The target was a SpoVG family protein.

Target sequence: MKILDTVKIKIRLKGIDDNPLAIVTLNLNDEIELRFCPILWKQSHTGLFFTMPSLKSHGFQNCVVILNEEEYKELQSKVMQEFLEKAKEHYYPDEFKKIEAAVNKEKEEELNIDELPI

Starting minibinder: SQAKDNLDLMKAMEDALKELEKLIKEGKSVKEVRKYFKSQSIKLKNQYKELMKKYRVSPRMKQYFIDFSFKFDKELMDYVKAN

Backbone model:
């Protein structure tokens, strides 16, 4: 049984300058509810990505891991698609343009460590 | 453990930023501040590389390191620009 076949996604949108920008609740098969899954701005609003909840007190290790990478990537895509649909209705047009650009940029290749300014 | 190693790096990054800020407030020369920046950048980058060899680093821990890198660089560049 695939996660995408049973998942119900609830998204709570925050202010444009908040990080996380949104908090996602995943309902899996009406049996498990994963709460506090963030949609996070990258530095200087250059990207937006969805991830599983983690604890800073434990070095940002994920509290939940979806072991099937293909299913996880598909879930991330679905969450971001639904997020964009809700965001378009919620934010001012100029704010939504920024959000959409950040989501599209996240699909690009990630910075490797050798490209960092340090 | 991975949690311990992650927290050690996070602490080292925070301490490096605080010390860089301290050197700037004390009016140390650009040359001296840049030297400290370079030495800490090498140390921290190597420490992060060791985490990547040893563990699967979470997206949020990775982003924490990336955000630090730009913040640390910005602090130096702002000082260089002002002097």
């Amino acid at each position: 049984m695939k996660i995408l076949d049973t998942v119900k996604i609830k998204i709570r949108l925050k202010g444009i300058d908040d990080n996380p920008l949104a908090i996602v609740t995943l309902n899996l098969n009406d049996e498990i509810e994963l709460r506090f899954c963030p949609i996070l701005w990258k530095q200087s609003h250059t990207g937006l990505f969805f991830t599983m909840p983690s604890l800073k007190s434990h070095g940002f290790q994920n509290c939940v891991v979806i072991l099937n990478e293909e299913e996880y990537k598909e879930l991330q895509s679905k969450v971001m698609q639904e997020f964009l649909e809700k965001a378009k209705e919620h934010y001012y047009p100029d704010e939504f343009k920024k959000i959409e650009a950040a989501v599209n940029k996240e699909k690009e290749e990630e910075l490797n460590i050798d490209e960092l300014p340090i | 453990s991975q949690a311990k190693d992650n927290l050690d790096l996070m602490k080292a990054m925070e301490d490096a930023l605080k010390e860089l800020e301290k050197l700037i407030k004390e009016g140390k020369s650009v040359k001296e501040v840049r030297k400290y920046f370079k030495s800490q950048s090498i140390k921290l980058k190597n420490q992060y590389k060791e985490l990547m060899k040893k563990y699967r680093v979470s997206p949020r821990m990775k982003q924490y390191f990336i955000d630090f890198s730009f913040k640390f660089d910005k602090e130096l560049m702002d000082y260089v620009k002002a002097n």

All structures and outcomes here came from computed predictions, not from measurements of affinity.

The first design, Q63E+F70N, left predicted binding about the same. Binder Glu63 kept the glutamine's contacts with target Lys42 and Phe49 and added a salt bridge to the lysine. Binder Phe70 had rested against target Gln43, Leu111 and Pro117, whereas the smaller, polar Asn70 reached only Gln43, with a hydrogen bond. The polar gains may have offset the lost packing. The starting sequence remained the running best.

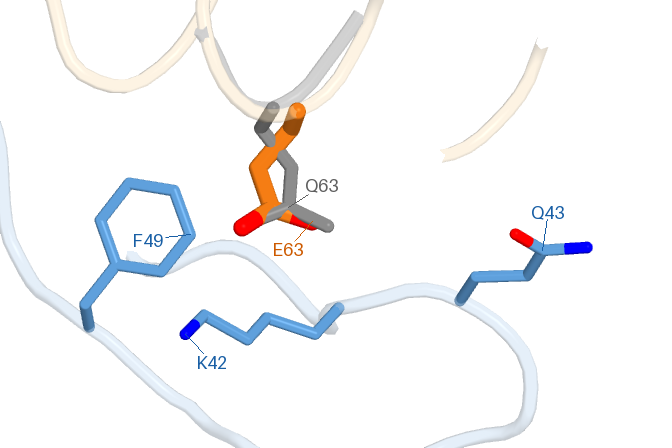
Q63E beside target Lys42, Gln43 and Phe49, with the old side chain in gray, the new one in orange and target residues in blue. Each close-up shows one of several predicted models, with close polar atoms joined by dashes; a bond that most other predictions lack is treated as absent in the text.

R60V+Q63E was predicted to improve binding. In the binder's third helix, Arg60 had touched target Leu40 and Phe60, and valine retained only Phe60. Binder Glu63 lay against target Lys42 and Phe49, this time without a salt bridge, and binder Pro59 also met Phe49. A nonpolar residue may suit the leucine and phenylalanine patch better than charged arginine, although neither mutation was tested alone. Both were carried forward in the new running best.

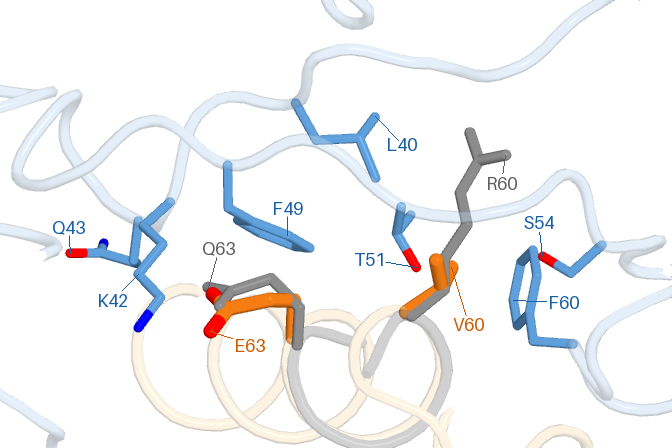
R60V and Q63E among target Leu40, Lys42, Phe49 and Phe60.

With E63K+F65D+F70M, the modelled interaction became far weaker, and the binder could not be placed reliably. In the running best, binder Phe65 sat against Ile113, Leu116 and Ile118 of the target's C-terminal tail, a nonpolar setting where aspartate would probably be costly to strip of water. Binder Lys63 would also bring a positive charge toward target Lys42. Either could have contributed, and the effect of Met70 could not be separated.

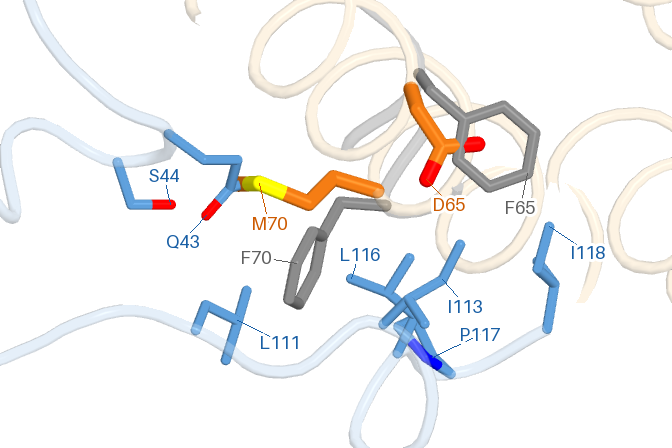
F70M and F65D laid onto the earlier design's pose, near target Gln43, Leu111, Ile113, Leu116 and Ile118.

Predicted affinity for M10N+F70I was lower. Met10, in the binder's first helix, had covered target Lys56, Gly59 and Phe60, but the shorter asparagine only grazed the latter two. Binder Ile70 kept target Gln43 and gave up Leu111 and Pro117. Elsewhere, binder Phe65 and Phe68 lost target Ile118, and the salt bridge from binder Lys49 to target Asp114 disappeared. Thinner packing on both the target's Phe60 loop and its tail was a plausible cause.

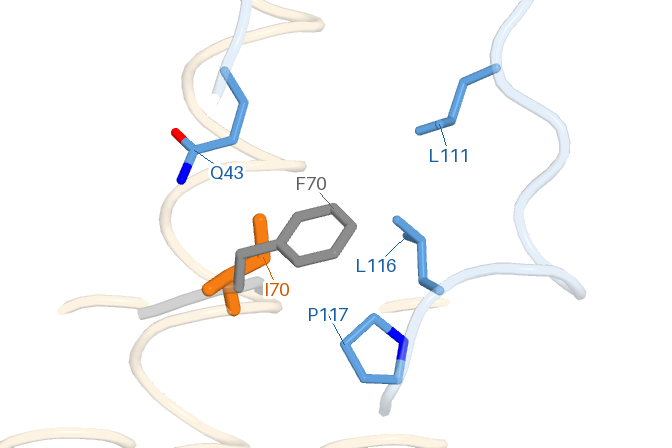
F70I with target Gln43, Leu111, Leu116 and Pro117.

K45M+Y64T+S69M was inferior to the running best by the score. Lys45, in the binder's second helix, had hydrogen-bonded to the backbone of target Ile118. Methionine touched more of the tail but could not supply that bond. Binder Thr64 kept target Phe60 and lost Lys56, while the bulkier Met69 kept target Leu116 and lost Ile118. Binder Phe65, Phe68 and Phe72 also parted from Ile118, suggesting that the end of the tail no longer fitted between the binder's helices.

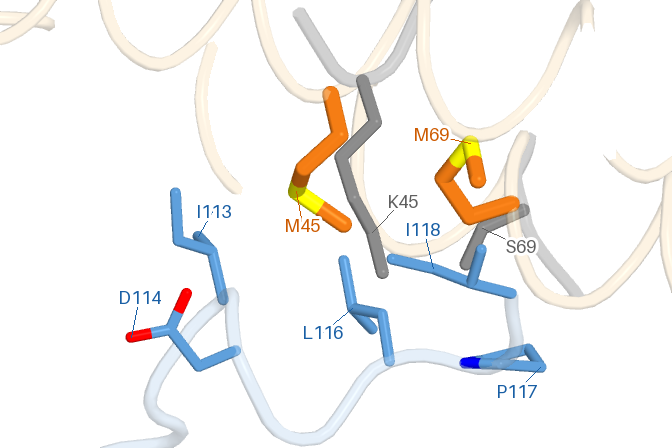
K45M and S69M alongside target Ile113, Leu116 and Ile118.

M52F+S69A+F70H made little difference to predicted binding. Binder Met52 had touched target Ile113, whereas phenylalanine found no consistent partner. Binder Ala69 preserved serine's contacts with target Leu116 and Ile118, as might be expected if small size mattered more than the hydroxyl. Binder His70 held target Gln43 and Pro117 but not Leu111. The salt bridge from binder Lys49 to target Asp114 was lost again, here without an evident penalty.

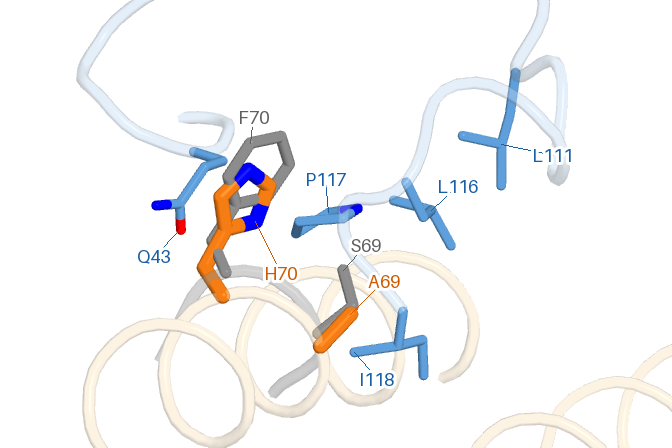
F70H and S69A near target Gln43, Leu116, Pro117 and Ile118.

V60R+F70Y was predicted to impair binding. The restored binder Arg60 regained target Leu40 alongside Phe60. Binder Tyr70 kept target Gln43 and Pro117 but lost Leu111, and binder Phe65 slipped off target Ile118. Arginine's longer reach may not have repaid the cost of placing a charge on a nonpolar patch, though the losses at the tail offered another explanation.

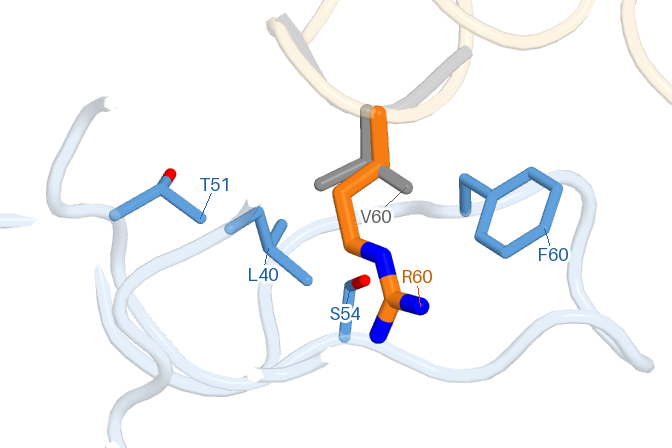
V60R beside target Leu40, Thr51, Ser54 and Phe60.

With Q2E+Y64S, the modelled interaction also got weaker. Binder Glu2 touched target Gln61 just as glutamine had. Binder Tyr64, however, had lain against target Lys56 and Phe60, and serine scarcely reached Phe60. Binder Met61 lost that ring too, and binder Lys49 lost its salt bridge to target Asp114. Together with the earlier threonine design, this suggested that position 64 needed a large side chain to cover the target's phenylalanine.

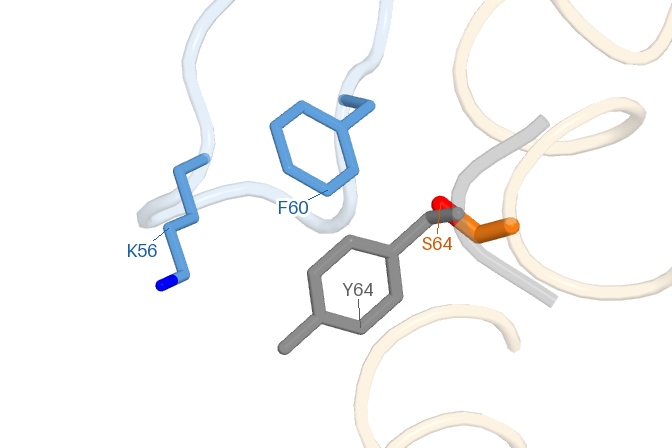
Y64S with target Lys56 and Phe60.

For M10W+F65Y+D67N, predicted affinity was far lower, and no dependable bound structure emerged. Tryptophan may have been too bulky where binder Met10 had fitted against target Lys56, Gly59 and Phe60. Binder Tyr65 would add a hydroxyl among the nonpolar side chains of the target's tail. Binder Asp67 had only brushed target Gln43, making its replacement a less obvious cause, but there were no new contacts to settle the matter.

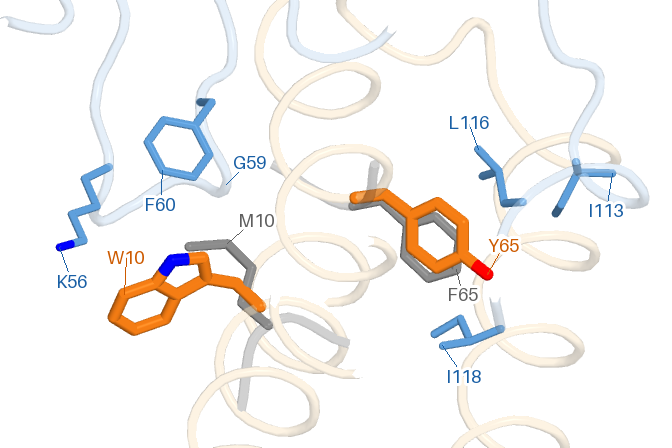
F65Y and M10W laid onto the earlier design's pose, with target Lys56, Phe60, Ile113, Leu116 and Ile118.

S58W+V60L+I66L was about level with the running best by the score. In a binder loop, Trp58 traded serine's hydrogen bond to the backbone of target Phe60 for packing against Gly59, Phe60 and Gln61. Binder Leu60 spread across target Leu40, Phe49 and Phe60, consistent with that patch accepting nonpolar residues. Meanwhile, binder Leu66 lost target Leu116, and binder Gln2 and Ala3 let go of target Gln61 and His58. Gains and losses may have cancelled, and the mutations were not kept.

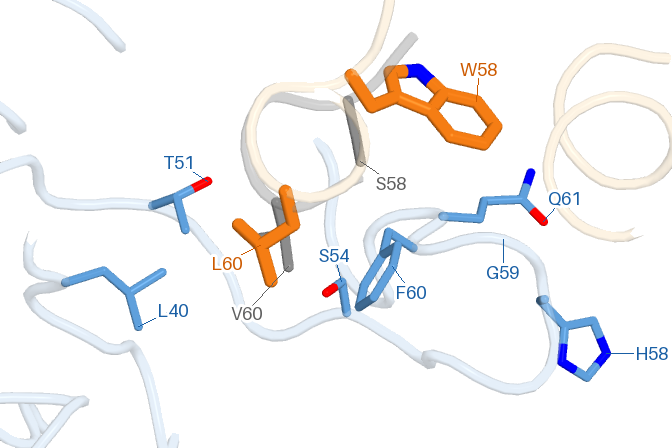
V60L and S58W among target Leu40, Gly59, Phe60 and Gln61.

After F65I+D73E, predicted affinity was essentially unchanged. Binder Ile65 made only glancing contact with target Leu116, where phenylalanine had engaged Ile113, Leu116 and Ile118. Binder Glu73 stayed on target Pro117, like the aspartate before it. The backbone of target Ile118 lost its hydrogen bond to binder Lys45 but gained bonds to binder Tyr48 and Ser69. That rearrangement may have compensated for the missing ring.

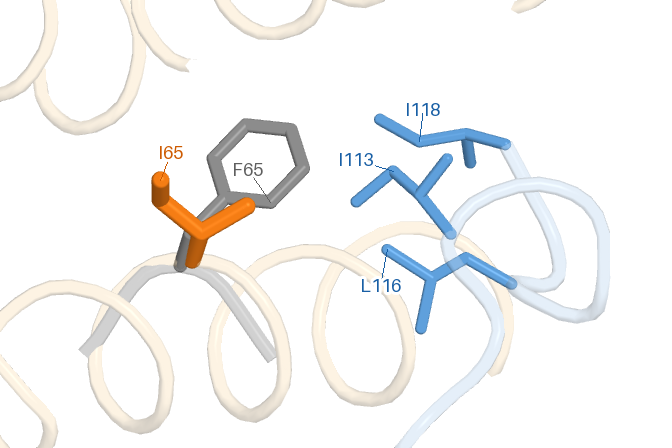
F65I facing target Ile113, Leu116 and Ile118.

M61F+F70Y left the modelled interaction about as strong as before. Binder Phe61 replaced methionine against target Phe60, preserving a nonpolar contact, and binder Tyr70 again touched target Gln43 and Pro117 without Leu111. Tyrosine's apparent harmlessness here pointed toward arginine as the liability in V60R+F70Y, unless Phe61 had masked a cost.

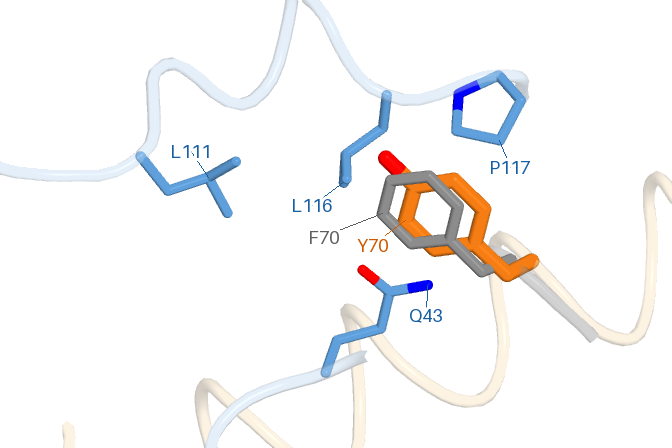
F70Y near target Gln43, Leu111, Leu116 and Pro117.

V60T+M61E+I66V was predicted to impair binding severely, leaving the binder's position uncertain. Binder Val60 and Met61 had both pressed against target Phe60, so the mutations would put a hydroxyl and a negative charge beside that ring. Binder Val66 would also offer less surface than isoleucine had to target Gln43, Leu111 and Leu116. Glu61 seemed the likeliest cause on chemical grounds, but it was not isolated.

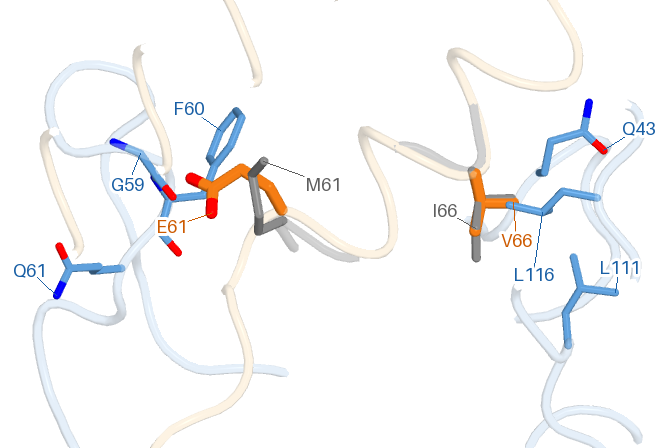
I66V and M61E laid onto the earlier design's pose, beside target Gln43, Phe60, Leu111 and Leu116.

V60R+E63Q+F70Y, which amounted to the starting sequence with Tyr70, had lower predicted affinity than the running best. Binder Arg60 again reached target Leu40 as well as Phe60, while binder Gln63 kept target Lys42 but lost Phe49. Binder Tyr70 exchanged target Leu111 for Leu116. The result fitted a preference for an uncharged residue at position 60, and perhaps for an acid near the target's lysine.

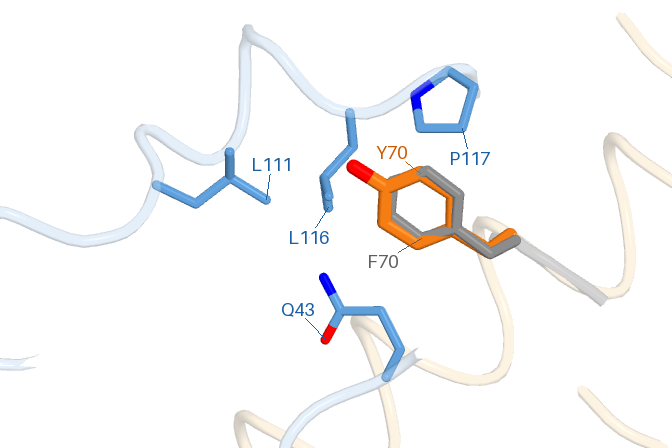
F70Y with target Gln43, Leu111, Leu116 and Pro117 around it.

Q2P+A3S had no clear effect on predicted binding. At the binder's N-terminus, Pro2 stayed against target Gln61. Binder Ser3 kept alanine's contact with target His58 and added a hydrogen bond to its backbone, but the backbone bond from position 3 to target Gln61 was lost. One hydrogen bond may simply have replaced the other, and the running best was unchanged.

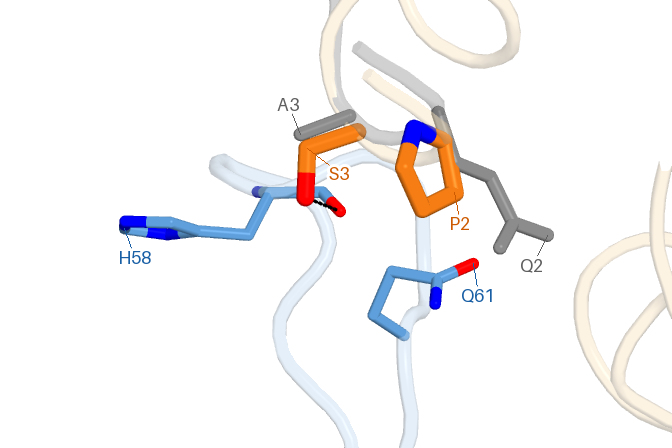
A3S and Q2P next to target His58 and Gln61.

With I42P+P59E+F70Y, the modelled interaction became far stronger. Pro59, at the start of the binder's third helix, had touched only target Phe49. Glutamate kept that contact and hydrogen-bonded to target Thr51, Tyr72 and Gln76, whose hydroxyl and amide groups suit a carboxylate. Nearby, binder Arg56 gained hydrogen bonds to the backbone of target Ile66 and Leu67, and binder Gln2 also gained one to target Gln61. Binder Tyr70 lay on target Leu116 and Pro117, leaving Gln43 and Leu111, while binder Phe65 lost target Ile113.

The polar network around Glu59 was the most plausible source of the gain, though no design isolated it. Tyr70 had appeared before without an improvement, and neither residue at binder position 42 made lasting contact with the target. Proline can bend a helix, so an indirect effect remained possible. All three mutations were kept.

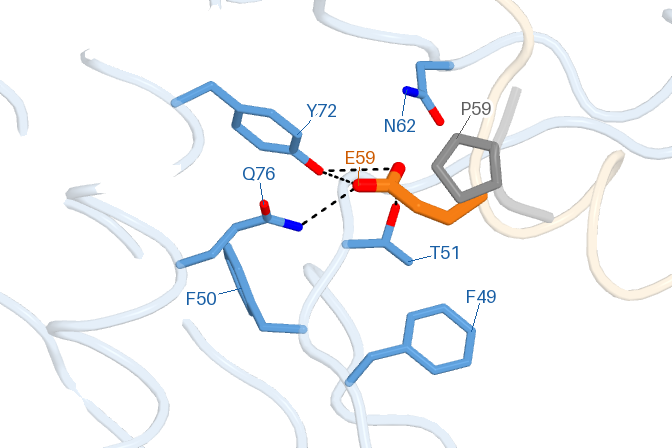
P59E among target Phe49, Thr51, Tyr72 and Gln76.

This design was the best overall. It differed from the start by I42P+P59E+R60V+Q63E+F70Y, was far superior to it by the score, and had a confidently predicted interface.

Final minibinder: SQAKDNLDLMKAMEDALKELEKLIKEGKSVKEVRKYFKSQSPKLKNQYKELMKKYRVSEVMKEYFIDFSYKFDKELMDYVKAN

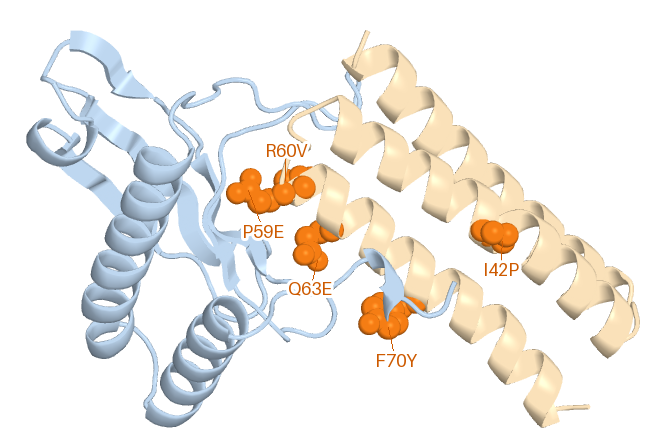
The whole final complex, with the target in pale blue, the binder in pale orange and the side chains that differ from the start as orange spheres.

The predictions favored a binder that covered two nonpolar regions of the target, although every preference was inferred from combined mutations. Around target Phe60, they favored methionine at binder position 10, valine or leucine at 60, methionine or phenylalanine at 61, and a large ring at 64. Along the target's tail, they favored a nonpolar residue at binder position 65, a small one at 69, and a hydrogen-bond donor such as Lys45 for the backbone of target Ile118. Polar partners mattered as well: binder Glu59 for target Thr51, Tyr72 and Gln76, binder Arg56 for target Glu69 and the nearby backbone, and perhaps binder Glu63 for target Lys42. Binder positions 2, 3 and 70 were more forgiving. The predictions argued against a charge at 60, 61 or 65, lysine at 63, a small residue at 64, tyrosine at 65, bulk at 69, and either asparagine or tryptophan at 10.